Scientist: A lone phenylalanine lies among the helical residues of this site on Prp, a ribosomal processing cysteine protease from Lachnospiraceae. Here are the sequences.

Target: MISVTITKDRNGIFKQLECDGHAGFDEYGKDIVCSAVSMLVINTINSIEEIAGCDMNLSQNPDDGYILMSLKDGNSEDSVRDASLFADSLILGLKGVIKEYGKKYVSLVIKEV

Starting minibinder: DRDEESRAIFKELIRTMVDLIIKRADEDVLIAFFENMVKFLKENGLDKMAEAFEEAFEEILEARNQ

Computed backbone of the complex, before any changes:
């Protein structure tokens, strides 16, 4: 199971993505769905950095399969808007999986700060 | 089997994610997202997932053009 926490401000602007369970990503092919979700989380982070052009803090603990990414201050409005789009896209997909297949693959929490 | 169920779940994730991006993103952002996703999946040996992504993306593009 992958646990995903996404943090937004009061205006719905994306601030932070936390993912726990990334270790299942490392070749234990018994849970292909968890691996696919992990790949999509990583691709979302990559898209925020490479396509939206956001500066970020990224912290990983490979032993625990833990990822924490937070946007730095000073990103342009266009970059933050694109980052929020990528985050919202991931949220919508994860909610769809939870609705269709139950909570056995994904735990999703959305926080407001 | 397992591969087919996992592919179906992955396609559902992709459809939902891409549908939002197609509606809100500028064309340049959309093209970059598509190209980067395919490249990322293939570089990690996930060719079946890349095929599922391409199929979902093409279906959504056809629906958008109607």
């Amino acid at each position: 199971m992958i646990s995903v926490t996404i943090t937004k401000d009061r205006n719905g602007i994306f601030k932070q993505l936390e993912c726990d369970g990334h270790a299942g990503f490392d070749e234990y092919g018994k849970d292909i769905v968890c691996s696919a979700v992990s790949m999509l989380v990583i691709n979302t982070i990559n898209s925020i950095e490479e396509i939206a052009g956001c500066d970020m803090n990224l912290s990983q603990n490979p032993d625990d399969g833990y990822i924490l990414m937070s946007l730095k201050d000073g990103n342009s409005e266009d970059s933050v808007r694109d980052a929020s789009l990528f985050a919202d896209s991931l949220i919508l997909g994860l909610k769809g999986v939870i609705k269709e297949y139950g909570k056995k693959y994904v735990s999703l929490v959305i926080k407001e700060v | 089997d397992r591969d087919e169920e996992s592919r179906a779940i992955f396609k559902e994730l992709i459809r939902t994610m891409v549908d939002l991006i197609i509606k809100r993103a500028d064309e340049d952002v959309l093209i970059a997202f598509f190209e980067n996703m395919v490249k990322f999946l293939k570089e990690n040996g996930l060719d079946k997932m890349a095929e599922a992504f391409e199929e979902a993306f093409e279906e959504i593009l056809e629906a958008r053009n109607q």

Colleague: Every structure and binding effect we discuss is computed, not measured. Each mutant is compared with the template, the best binder so far. The starting design has no reliably predicted placement on the target.

Scientist: What happens with S6A, I9L, T16A and M37Q, where the old residues have no defined contacts?

Colleague: The mutant ranks lower. Its placement is also uncertain, so contacts cannot explain why.

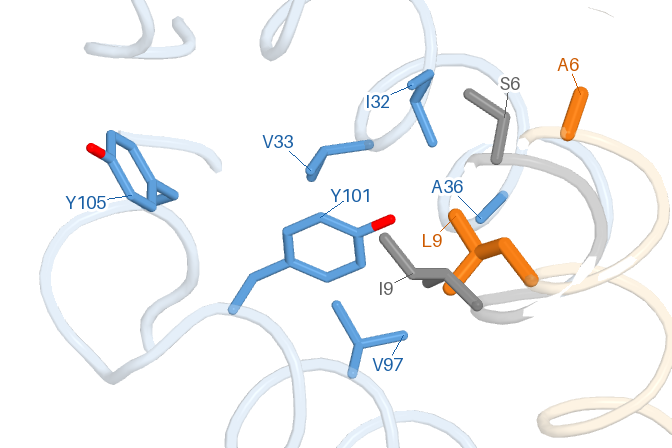
I9L and S6A near target Ile32, Val97 and Tyr101, with old side chains gray, new ones orange and target residues blue. Here and below, any dashes link polar atoms that lie close in one sampled model; only those that persist from model to model count as bonds in the text.

Scientist: And E12K, M37L, F40L and A52G, from the same unplaced start?

Colleague: The modelled interface improves, and this becomes the template. A definite pose appears, with Lys12 touching target Gly96 and forming a salt bridge to Glu100. Binder Leu37 and Leu40 pack against target Asn43, the former adding a backbone hydrogen bond and the latter reaching Met39. Gly52 makes no lasting contact. Charge pairing and better fit may both help, but no replacement is isolated.

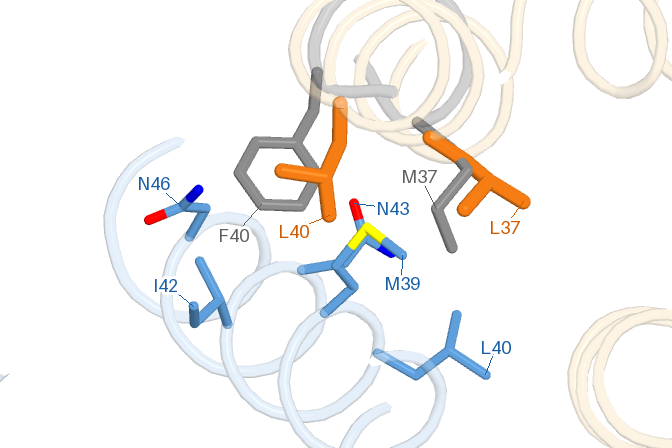
F40L and M37L beside target Met39, Leu40 and Asn43.

Scientist: Phe10 rests on target Ala36, Met39 and Leu40, and Leu20 on target Leu85, Asp88, Ser89 and Leu92. What about F10Y with L20I?

Colleague: That pair comes out behind in the prediction, and the pose becomes uncertain. A hydroxyl in a greasy patch could be costly, as could a β-branched residue in a helix; we cannot separate them.

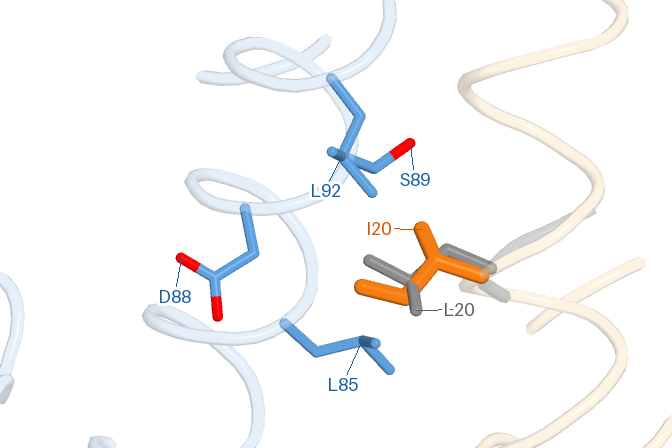
L20I facing target Leu85, Asp88, Ser89 and Leu92.

Scientist: What if F10M alone replaces that ring against target Ala36, Met39 and Leu40?

Colleague: It is predicted to be tolerated, without gain, so Phe10 stays. Methionine packs on target Val33 and Ala36, while binder Leu37 picks up target Met39. A flexible nonpolar chain can apparently stand in for the ring.

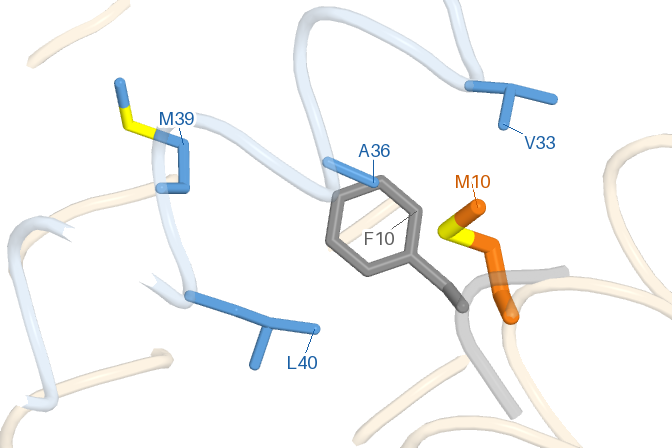
F10M among target Val33, Ala36, Met39 and Leu40.

Scientist: And L20Y, where leucine covers target Leu85, Asp88, Ser89 and Leu92?

Colleague: This is expected to be a stronger binder, and becomes the template. Tyrosine touches the same residues, though binder Leu46 leaves target Met39. A broad ring with a polar tip probably suits this partly polar surface.

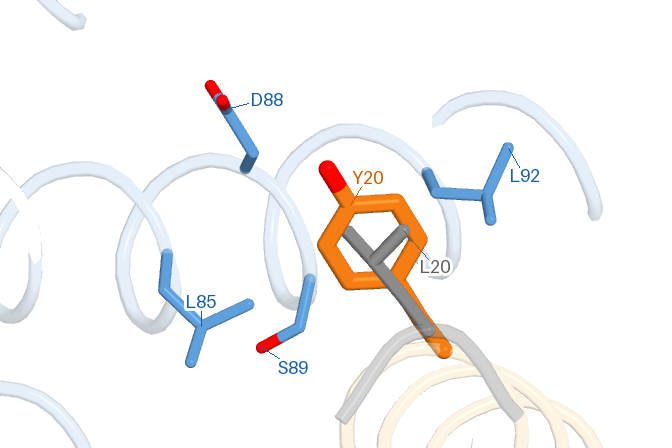
L20Y against target Leu85, Asp88, Ser89 and Leu92.

Scientist: On the second helix, Phe33 packs against the target's Phe86. What does F33G do?

Colleague: The mutant ranks far lower, with no dependable pose. Glycine removes the aromatic packing and may also loosen the helix.

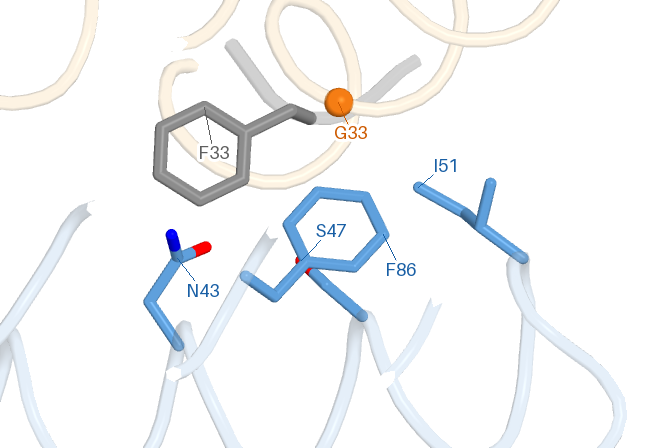
F33G near target Asn43, Ile51 and Phe86.

Scientist: How about I9F? Isoleucine touches target Val97, Tyr101 and Tyr105.

Colleague: The prediction is about level, and Ile9 stays. The ring meets target Gly96, Val97, Glu100 and Tyr101. Binder Tyr20 gains a hydrogen bond to target Asp88, while binder Lys12, Leu13 and Ile14 lose some packing, so the changes may cancel.

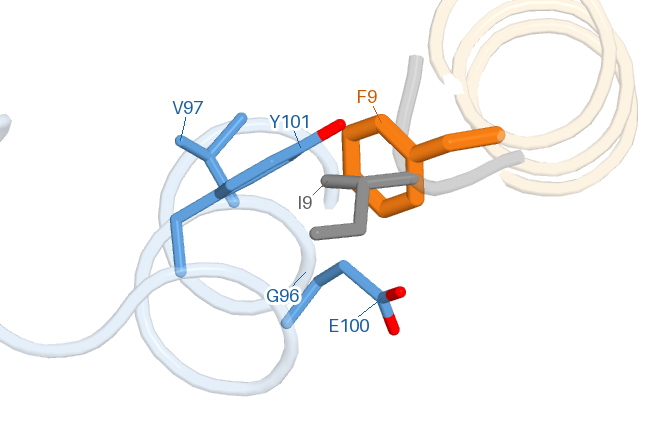
I9F by target Gly96, Val97, Glu100 and Tyr101, with the old binder laid onto the new pose.

Scientist: Ala63, on the third helix, has no persistent target contact. What about A63E?

Colleague: It ranks about the same and is not kept. Glutamate makes no stable contact either, which probably explains the indifference.

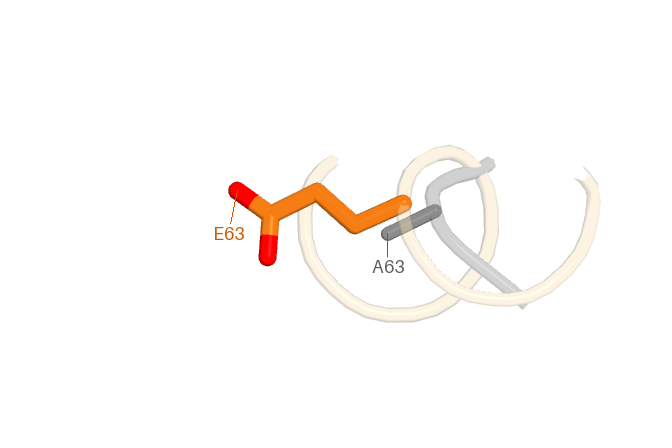
A63E, with no target residue close enough to draw.

Scientist: And R24L, where arginine lies against target Leu85?

Colleague: It is predicted to be severely damaging, leaving the placement uncertain. Arginine's long stem can pack while its charged tip stays in water, which leucine cannot mimic, though the contact alone hardly explains so large a loss.

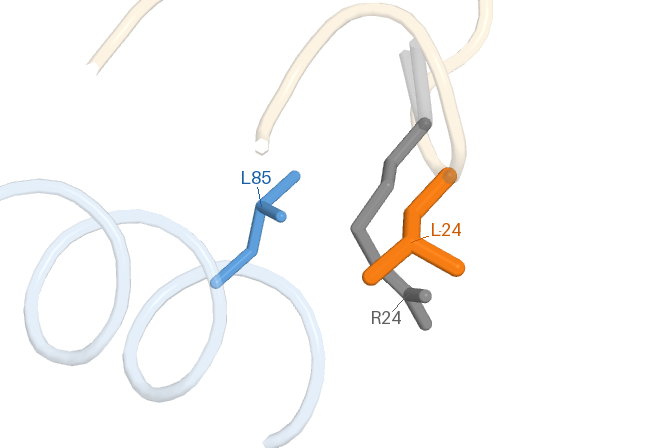
R24L next to target Leu85.

Scientist: Leu37 packs on target Leu40 and Asn43, with a backbone hydrogen bond to the latter. What follows from L37I?

Colleague: The modelled interface deteriorates sharply. Isoleucine keeps target Leu40 but loses Asn43 entirely, and binder Asn36 loses its hydrogen bond to target Glu50. Branching near the backbone probably disturbs the helix's fit.

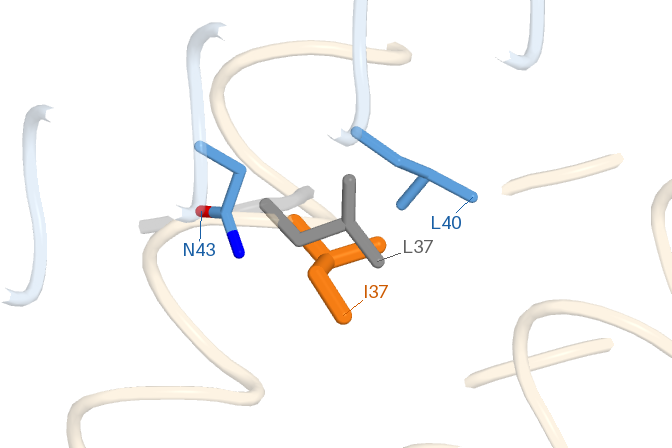
L37I beside target Leu40 and Asn43.

Scientist: Take F33N with L41Q. The old residues touch target Phe86 and Met39, respectively.

Colleague: They come out far behind in the prediction, without a reliable pose. Both put polar amides against nonpolar partners, a likely cost, although their shares are unknown.

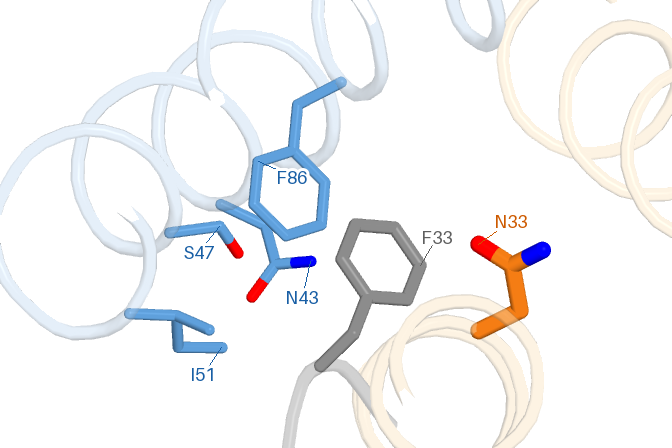
F33N near target Asn43 and Phe86, with the mutant laid onto the earlier design's pose.

Scientist: What about N36R, given asparagine's hydrogen bond to target Glu50?

Colleague: A weaker binder is expected. Arginine forms a salt bridge with target Glu50 and packs on it and Ile51, so the contacts do not explain the decline. An exposed salt bridge need not pay for restraining a long side chain.

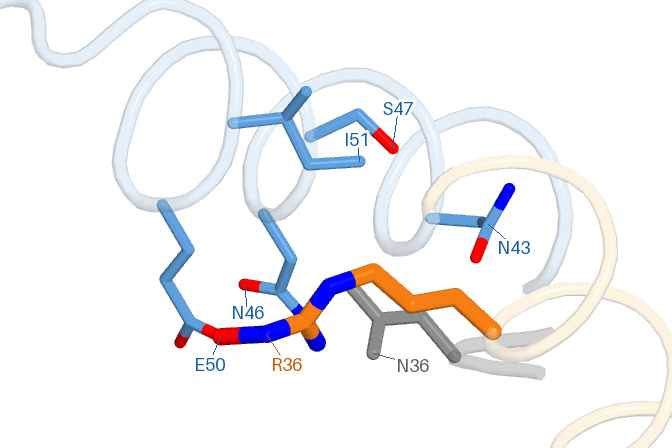
N36R near target Asn43, Glu50 and Ile51.

Scientist: And D3E with E5L? Asp3 has no consistent contact, while Glu5 forms a salt bridge with target Lys104 and packs and hydrogen-bonds with Tyr105.

Colleague: The ranking hardly moves, so neither is kept. Glu3 grazes target Ile32, Leu5 packs on target Tyr101 and Tyr105, and binder Arg2 reaches target Tyr28. New packing may offset the lost polar bonds.

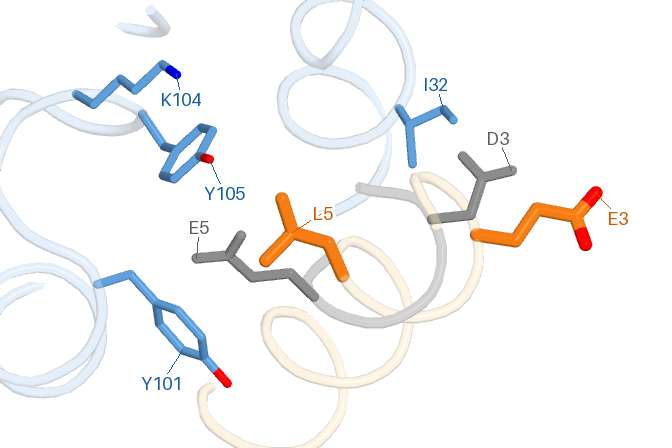
E5L and D3E near target Ile32, Tyr101, Lys104 and Tyr105.

Scientist: What does F33T do in place of the ring on target Phe86?

Colleague: The mutant ranks much lower. Threonine still touches target Phe86, and hydrogen bonds gained elsewhere do not rescue it. With the glycine and asparagine mutants, this suggests the position needs a large nonpolar side chain.

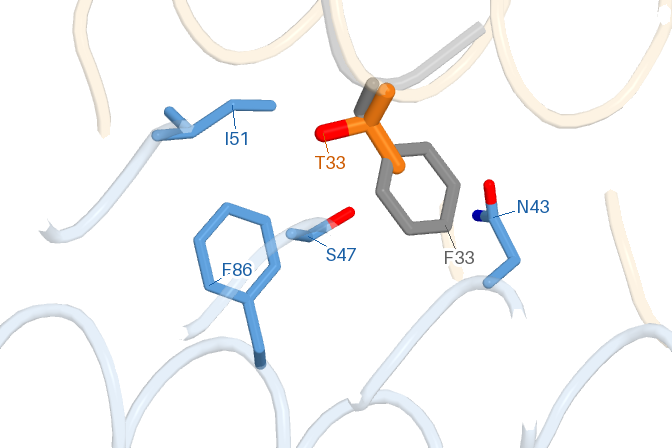
F33T near target Asn43, Ile51 and Phe86.

Scientist: Consider R2P with L13V. Arg2 only brushes target Gly29, while Leu13 packs on target Leu40, Gly93, Leu94 and Val97.

Colleague: The modelled interface improves greatly, and both enter the template. Pro2 has no regular contact, and Val13 keeps only target Gly93 and Val97. Binder Ser6 gains a hydrogen bond to target Tyr101, and binder Ile9 and Phe10 gain packing, while Lys12, Ile14 and Thr16 lose some. Valine may let the helix settle differently, or proline may steady its start; neither is tested alone.

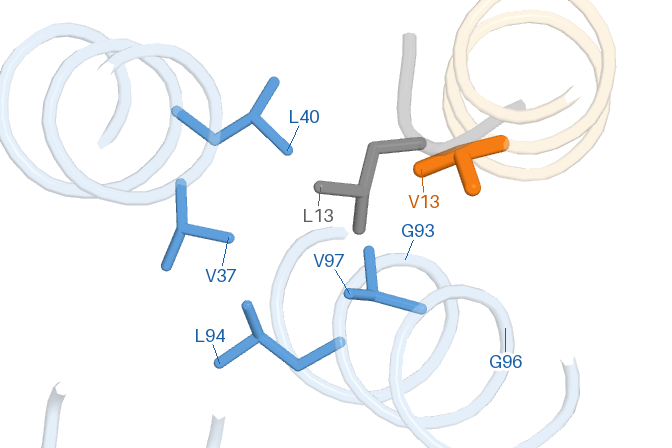
L13V facing target Leu40, Gly93, Leu94 and Val97.

Scientist: In this template, Asn36 only skims target Asn43, Glu50 and Ile51. What about N36V?

Colleague: The prediction puts it far behind. Valine packs on target Asn46 and Ile51, but binder Phe33 loses its backbone hydrogen bond to target Asn43, and Leu37 loses target Met39 and Leu40. As arginine also fares worse, a compact polar residue may best let this helix seat.

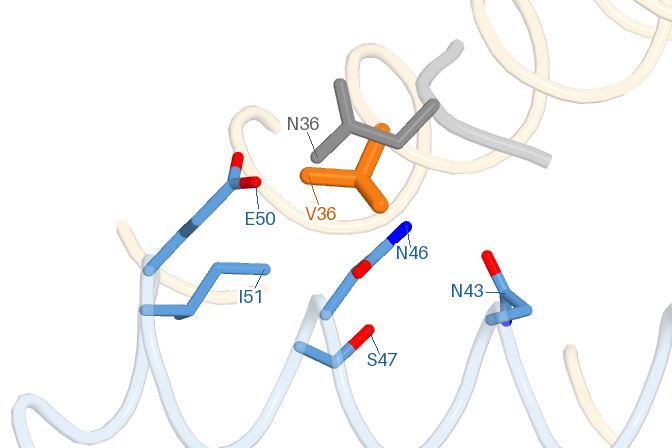
N36V near target Asn43, Asn46, Glu50 and Ile51.

Scientist: And M17E? Methionine packs on target Leu40, Ser89 and Gly93, with a backbone hydrogen bond to Ser89.

Colleague: It is predicted to be advantageous and is kept. Glutamate gives up target Leu40, retains the other contacts and adds a side-chain hydrogen bond to Ser89, while binder Thr16 regains target Leu92. Pairing with the serine hydroxyl plausibly outweighs the lost packing.

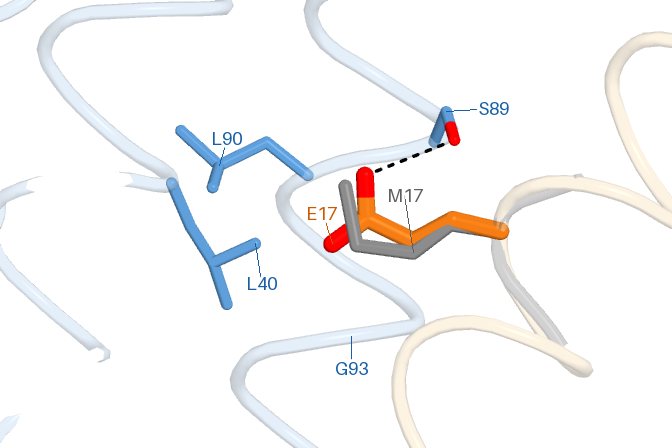
M17E beside target Leu40, Ser89 and Gly93.

Scientist: Which design is best overall?

Colleague: That one, carrying R2P, E12K, L13V, M17E, L20Y, M37L, F40L and A52G. It ranks far higher than the start, with a confidently predicted interface.

Final minibinder: DPDEESRAIFKKVIRTEVDYIIKRADEDVLIAFFENLVKLLKENGLDKMAEGFEEAFEEILEARNQ

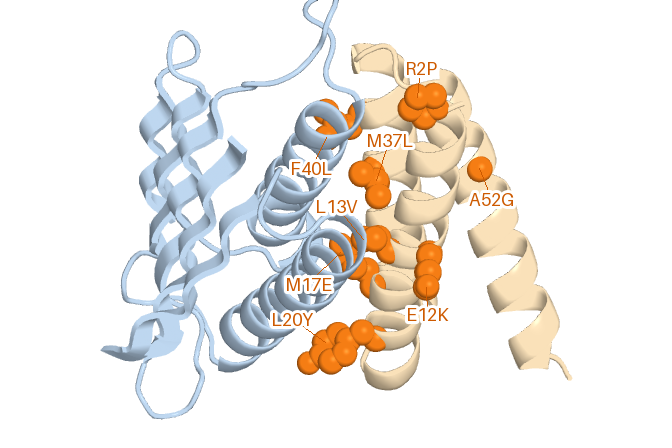
The final complex, with the target pale blue, the binder pale orange and side chains that differ from the start as orange spheres.

Scientist: So what does this target want from a binder?

Colleague: On the binder's first helix, the predictions favor nonpolar residues at 9 and 10, near target Tyr101, with some freedom of shape. They favor glutamate at 17 for target Ser89, tyrosine at 20 over target Leu85 to Leu92, and arginine at 24 against target Leu85. Lys12 opposite target Glu100 and the smaller Val13 over target Gly93 are supported only in combination with other replacements.

On the second helix, they favor a large aromatic at 33 against target Phe86, asparagine at 36, and leucine at 37, with binder Leu40 and Leu41 helping to cover target Met39. They argue against small or polar residues at 33, β-branching at 36 or 37, leucine at 24, and arginine at 36, even with its salt bridge.